# Shaping an antibody interface against a peptidase-like protein

The target is a peptidase-like protein from Emdodecavirus: MHTYLVDILDVPDAEAAAGKWFGEFPLITVHGDNLHITLDIDFGRPSPTVKFFASLFKVTEEQIQMRVLKRF

The starting binder is an antibody Fv: VH: EVQLVESGGGLVQPGGSLRLSCAASGFTFSNHAMSWVRQAPGKGLEWVSLINTRGGTKYADSVKGRFIISRDNSKNTLYLQMNSLRAEDTAVYYCARQVIPGILDVWGQGTTVTVSS VL: DIQLTQSPSFLSASVGDRVTITCRASQGVGYDLAWYQQKPGKAPKLLIYGAESLQSGVPSRFSGSGSGTEFKLTISSLQPEDFATYYCQQSNENRPITFGQGTRLEIK

Numbering is sequential along each chain. Binder residues carry a VH or VL label, and unlabelled residues are the target's. Every structure and outcome here is computed, with a prediction rather than an assay behind each verdict.

The site has a hydrophobic middle, where CDR-H3 meets W21, F25, I41, F43 and F52. CDR-H2 lies along F22 and G23, while CDR-H1 reaches P26 and D40. VL covers the helix bearing K51 and S55 and forms salt bridges with K20, K51 and K58. Each mutant is compared with the parent sequence, meaning the best design up to that point.

## CDR-H2 and the hydrophobic middle

VH T53I/I100L is predicted to bind far better. VH I53 gives up threonine's side-chain hydrogen bond to G23 but keeps the backbone one, and its packing spreads to E24, F25 and P26. VH L100 still meets I41 and F52, trading F43 for P48. The pose shifts, and VH R54 gains hydrogen bonds to the target backbone. Better nonpolar fit is a plausible reason, though neither substitution is tested alone. Both enter the parent sequence.

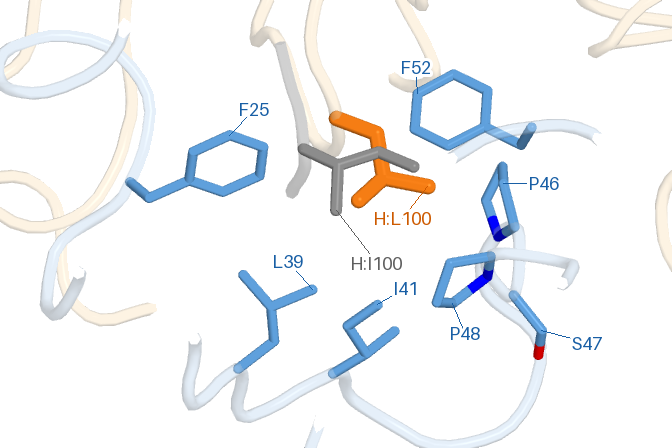
VH I100L near I41, P48 and F52, with the old side chain gray, the new one orange and target residues blue. In every panel, a dashed line is a polar contact in that particular model; the text goes by what most predictions agree on, which may be fewer bonds.

VH V99Y with VL N92D is a poorer predicted binder. The tyrosine leaves valine's contact with P46 for I41 and R45, while neighbouring VH L100 loses I41. The ring may be displacing a contact as much as adding one. VL D92 only grazes K58, where asparagine had no steady partner.

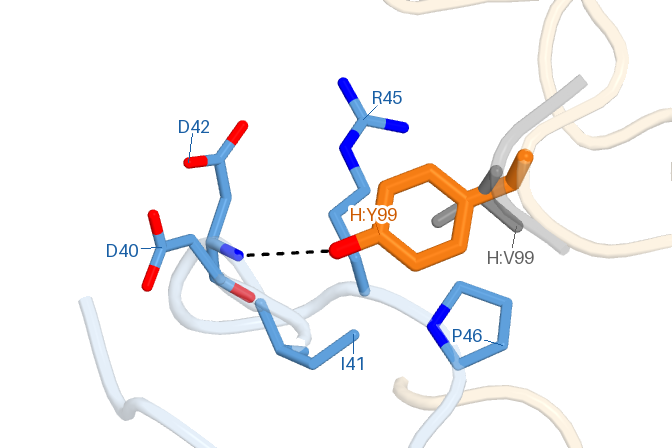
VH V99Y beside I41, R45 and P46.

VH I53L/R54A with VL E52D is predicted to bind more weakly. VH L53 keeps most of isoleucine's contacts but misses E24, and VL D52 preserves the salt bridge to K51. Alanine, however, cannot replace the hydrogen bonds from VH R54 to the backbone of F22, F25 and P26, which makes it the likeliest culprit.

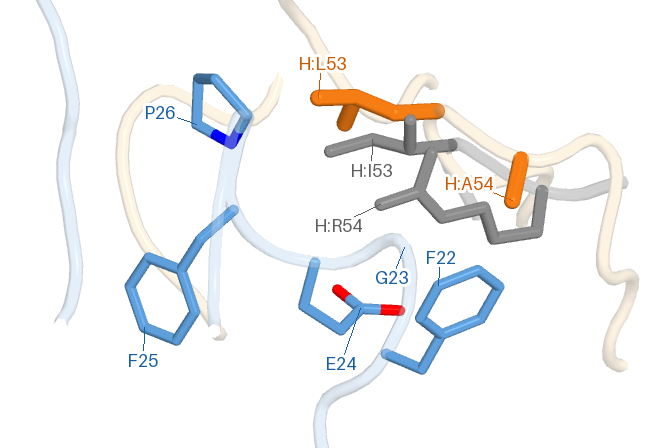
VH I53L/R54A along the target segment from F22 to P26.

## Around the K51–L56 helix

VL Y31D/Y49Q brings a large predicted loss. VL D31 still touches K51 but loses the packing and backbone hydrogen bond to S55. The framework residue VL Y49 lay against P46 and S47 and hydrogen-bonded to the S47 backbone, whereas glutamine merely brushes F43, T49 and F52. The pose shifts, suggesting that smaller polar groups cannot support it as the two rings do.

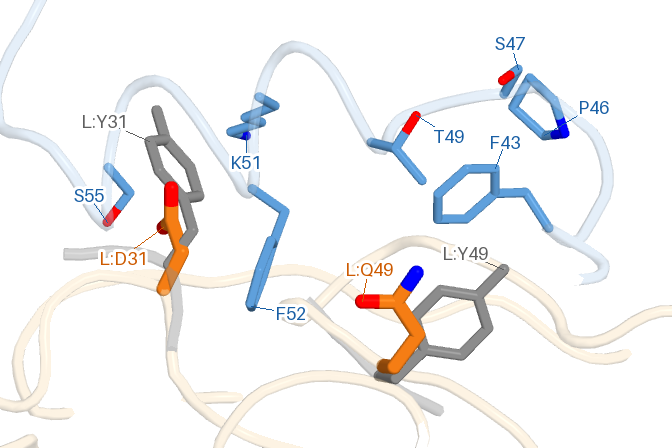
VL Y31D/Y49Q with P46, S47, K51 and S55.

VH P101L with VL D32W leaves predicted binding about the same. VH L101 keeps W21 and F52 and adds E24, but loses proline's contacts with F25 and L56. VL W32 packs against F52, where aspartate only skimmed S55 and L56. Gains and losses may cancel in the shifted pose, and the parent sequence stays.

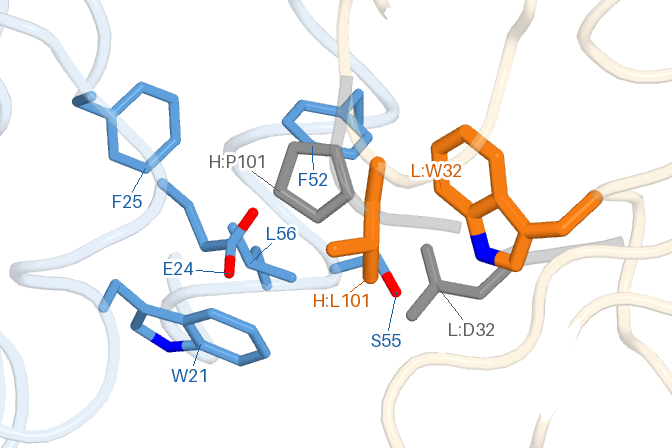
VH P101L and VL D32W near W21, F25, F52 and L56.

VH N31E with VL D32L is expected to be a stronger binder. VH E31 has less contact with P26 than asparagine did, but VL L32 settles against F52, S55 and L56. Replacing a poorly engaged charge with a nonpolar side chain beside this greasy helix face is the likelier source of the gain. Both substitutions are carried forward.

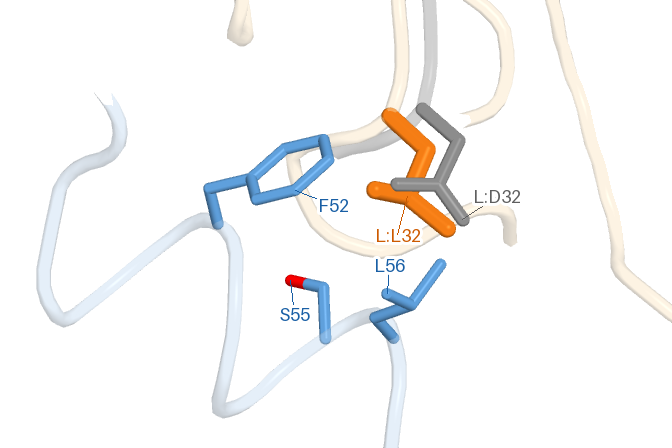
VL D32L facing F52, S55 and L56.

## CDR-H3 and its neighbours

VH V99Y/I103V is predicted to bind worse. VH Y99 again moves from P46 to I41, and the shorter VH V103 keeps F52 but no longer reaches P46. VH D105 loses P46 too, and the hydrogen bond from VL Q55 to the G44 backbone disappears. A looser hold on this target loop may explain the result.

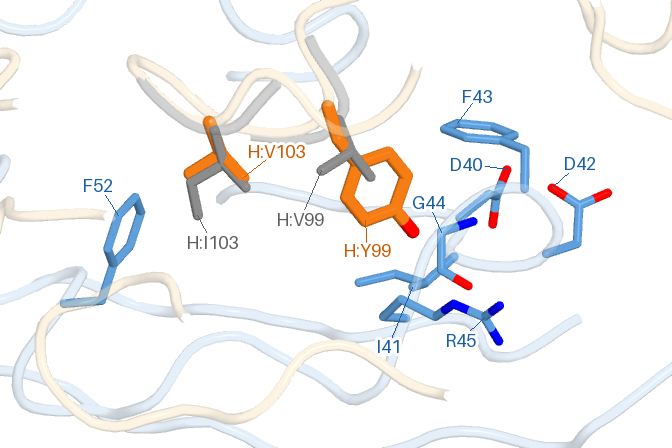
VH V99Y/I103V with the I41–R45 stretch and F52.

VH P101L with VL Y31W is a much poorer predicted binder. Of proline's partners W21, F25, F52 and L56, leucine retains only W21, while adding E24. VL W31 packs against K51 and S55 but lacks the backbone hydrogen bond to S55, and the pose moves. Since VH P101L also appears in a neutral mutant, its effect may depend on the surrounding residues, or the tryptophan may bear much of the cost.

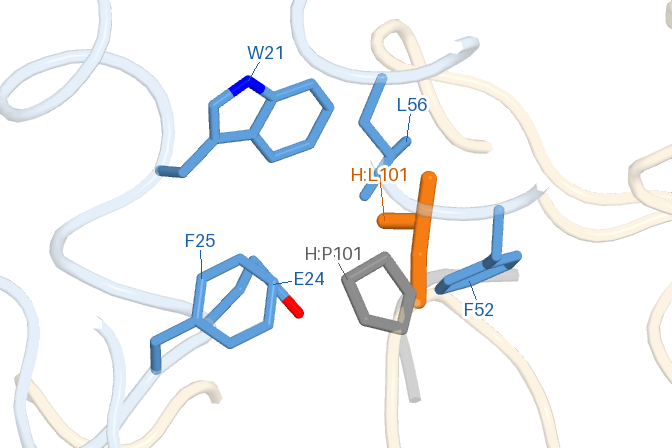
VH P101L among W21, E24, F25, F52 and L56.

Combining VH V99Y/I103V with VL N92D gives a predicted loss. This time VL D92 forms a salt bridge with K58, and VH Y99 packs against I41 and R45 while hydrogen-bonding to the P46 backbone. Yet VH positions 99, 103 and 105 all lose their packing against P46, and VH L100 loses I41. The new polar contacts apparently do not compensate.

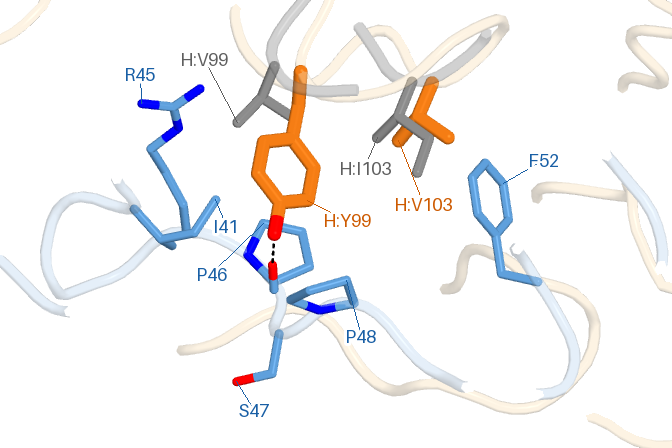
VH V99Y/I103V near I41, R45, P46 and F52.

VH K58Y/V99Y is expected to be a weaker binder. Neither lysine nor tyrosine at VH 58 has a steady target contact, so suspicion falls on VH Y99 in this background. It again reaches I41, R45 and the P46 backbone, while VH L100 loses I41 and VH I103 loses P46.

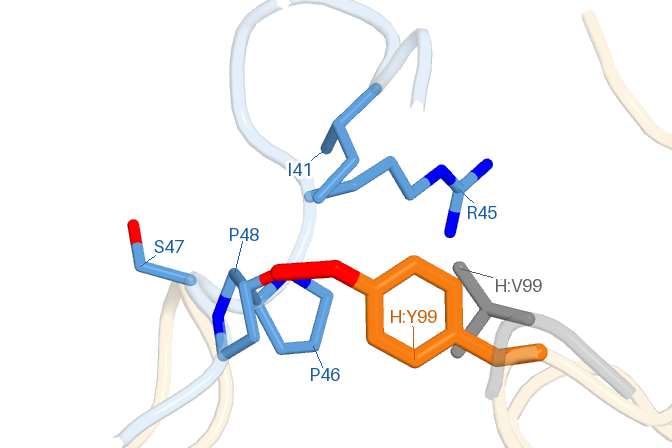
VH V99Y beside I41 and the R45–P48 loop segment.

VH R54M/V99L is predicted to bind more weakly. Methionine preserves arginine's packing against F22 and G23 but cannot donate its hydrogen bonds to the F22 and P26 backbone. Together with the alanine mutant, this suggests that VH 54 needs more than bulk. VH L99 also swaps P46 for I41 as the pose shifts, so the blame may be shared.

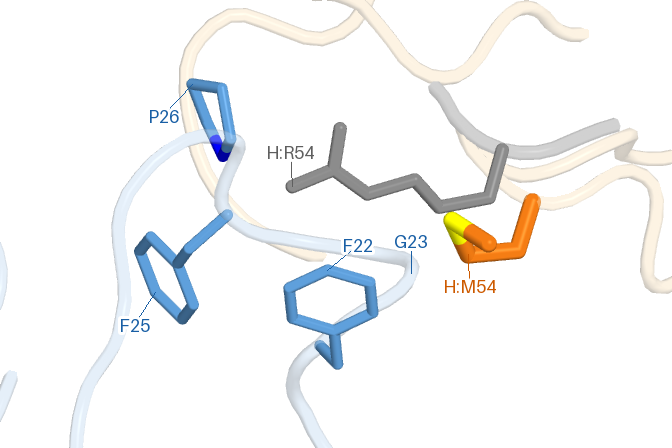
VH R54M with F22, G23, F25 and P26.

## The G44–P48 loop and the charged rim

VL L32F/Y49I/S56T is a poorer predicted binder. VL F32 reaches the same helix residues as leucine. VL I49 touches P48 but gives up tyrosine's packing against P46 and S47 and its hydrogen bond, while VL T56 loses serine's contact with G44. As in the glutamine mutant, removing the VL 49 ring seems to unsettle this loop.

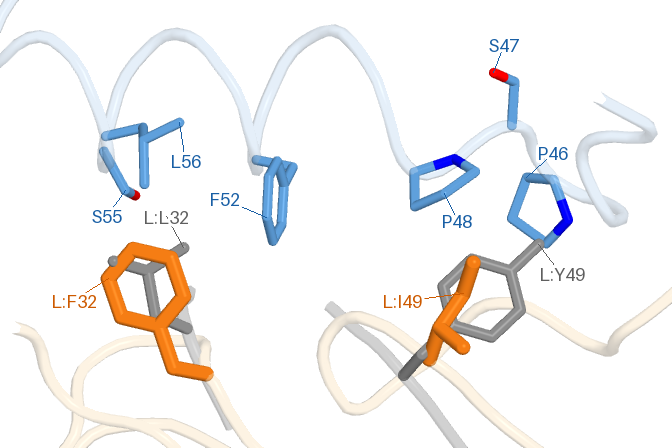
VL L32F/Y49I near P46, S47, P48, F52, S55 and L56.

VH E31N/Q98E/V99Y is predicted to bind more tightly. Restoring VH N31 recovers the packing against P26. Unlike in earlier mutants, VH Y99 packs against P46 as well as I41 and R45, and it hydrogen-bonds to the D42 backbone. VH L100 loses I41 but gains L39 and P46. VH E98 replaces a hydrogen bond to E24 with a nearby like charge, so its own contacts explain no benefit. The tyrosine may simply sit better in this context, but no substitution is isolated. All three pass into the parent sequence.

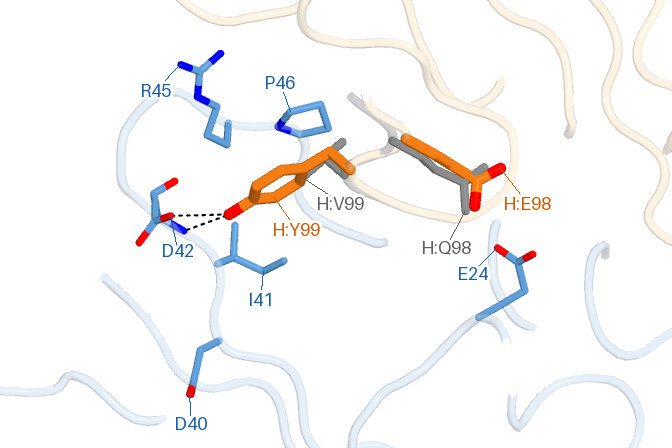
VH Q98E/V99Y with E24, I41, D42, R45 and P46.

VH E98Y/L100M with VL E52D is predicted to bind far worse. VH Y98 removes the like charge near E24 but finds no steady partner. VH M100 keeps L39 and F52, turning from P46 and P48 toward F25 and F53. VL D52 still pairs with K51, although VL E93 loses its salt bridge to K58. The flexible methionine may brace the loop less well than leucine, though the other substitutions could contribute.

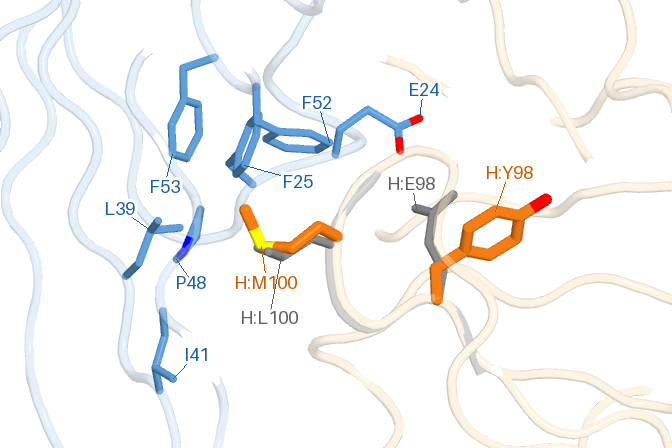
VH E98Y/L100M near E24, F25, L39, P48, F52 and F53.

VH D105E with VL N94H gives a predicted loss. The longer VH E105 keeps the salt bridge to R45 but packs against that arginine instead of P46. VL H94 lacks even asparagine's faint contact with K20, and VL E93 loses W21. These small changes offer only a partial explanation.

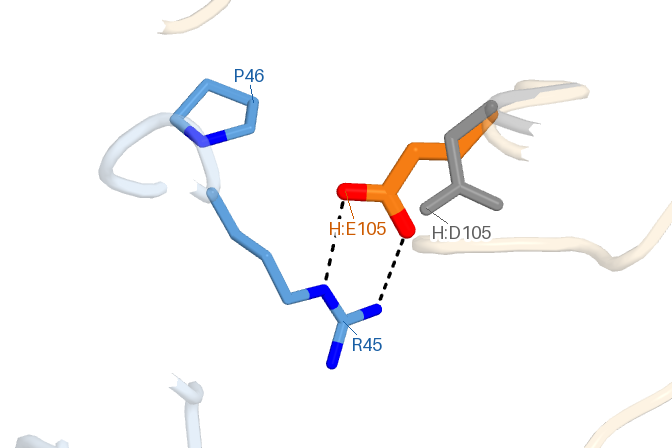
VH D105E beside R45 and P46.

## What the target favors

The best design overall carries VH T53I/Q98E/V99Y/I100L and VL D32L. It has a confidently modelled interface and is predicted to bind far better than the starting antibody.

Its sequence is: VH: EVQLVESGGGLVQPGGSLRLSCAASGFTFSNHAMSWVRQAPGKGLEWVSLINIRGGTKYADSVKGRFIISRDNSKNTLYLQMNSLRAEDTAVYYCAREYLPGILDVWGQGTTVTVSS VL: DIQLTQSPSFLSASVGDRVTITCRASQGVGYLLAWYQQKPGKAPKLLIYGAESLQSGVPSRFSGSGSGTEFKLTISSLQPEDFATYYCQQSNENRPITFGQGTRLEIK

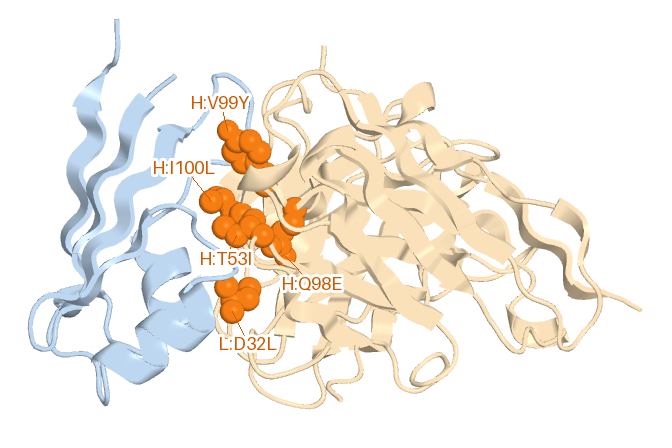
The whole final complex, with the target pale blue, the binder pale orange and side chains that differ from the start as orange spheres.

The predictions favor nonpolar side chains through the middle of the site: VH I53 against G23–P26, VH L100 among L39, P46, P48 and F52, VH P101 against W21 and F25, and VL L32 on F52 and L56. Around them, they favor hydrogen bonds to exposed target backbone from VH R54, VL Y31 and VL Y49. Acidic residues at VH 105, VL 52 and VL 93 complement R45, K51, and the K20 and K58 pair, respectively.

Packing around P46 appears especially valuable. Tyrosine at VH 99 accompanies a predicted gain only alongside VH N31 and E98, where it keeps that packing. The predictions argue against removing the hydrogen-bond donors of VH R54, replacing either VL tyrosine, or giving up contact with P46 for an extra polar interaction elsewhere.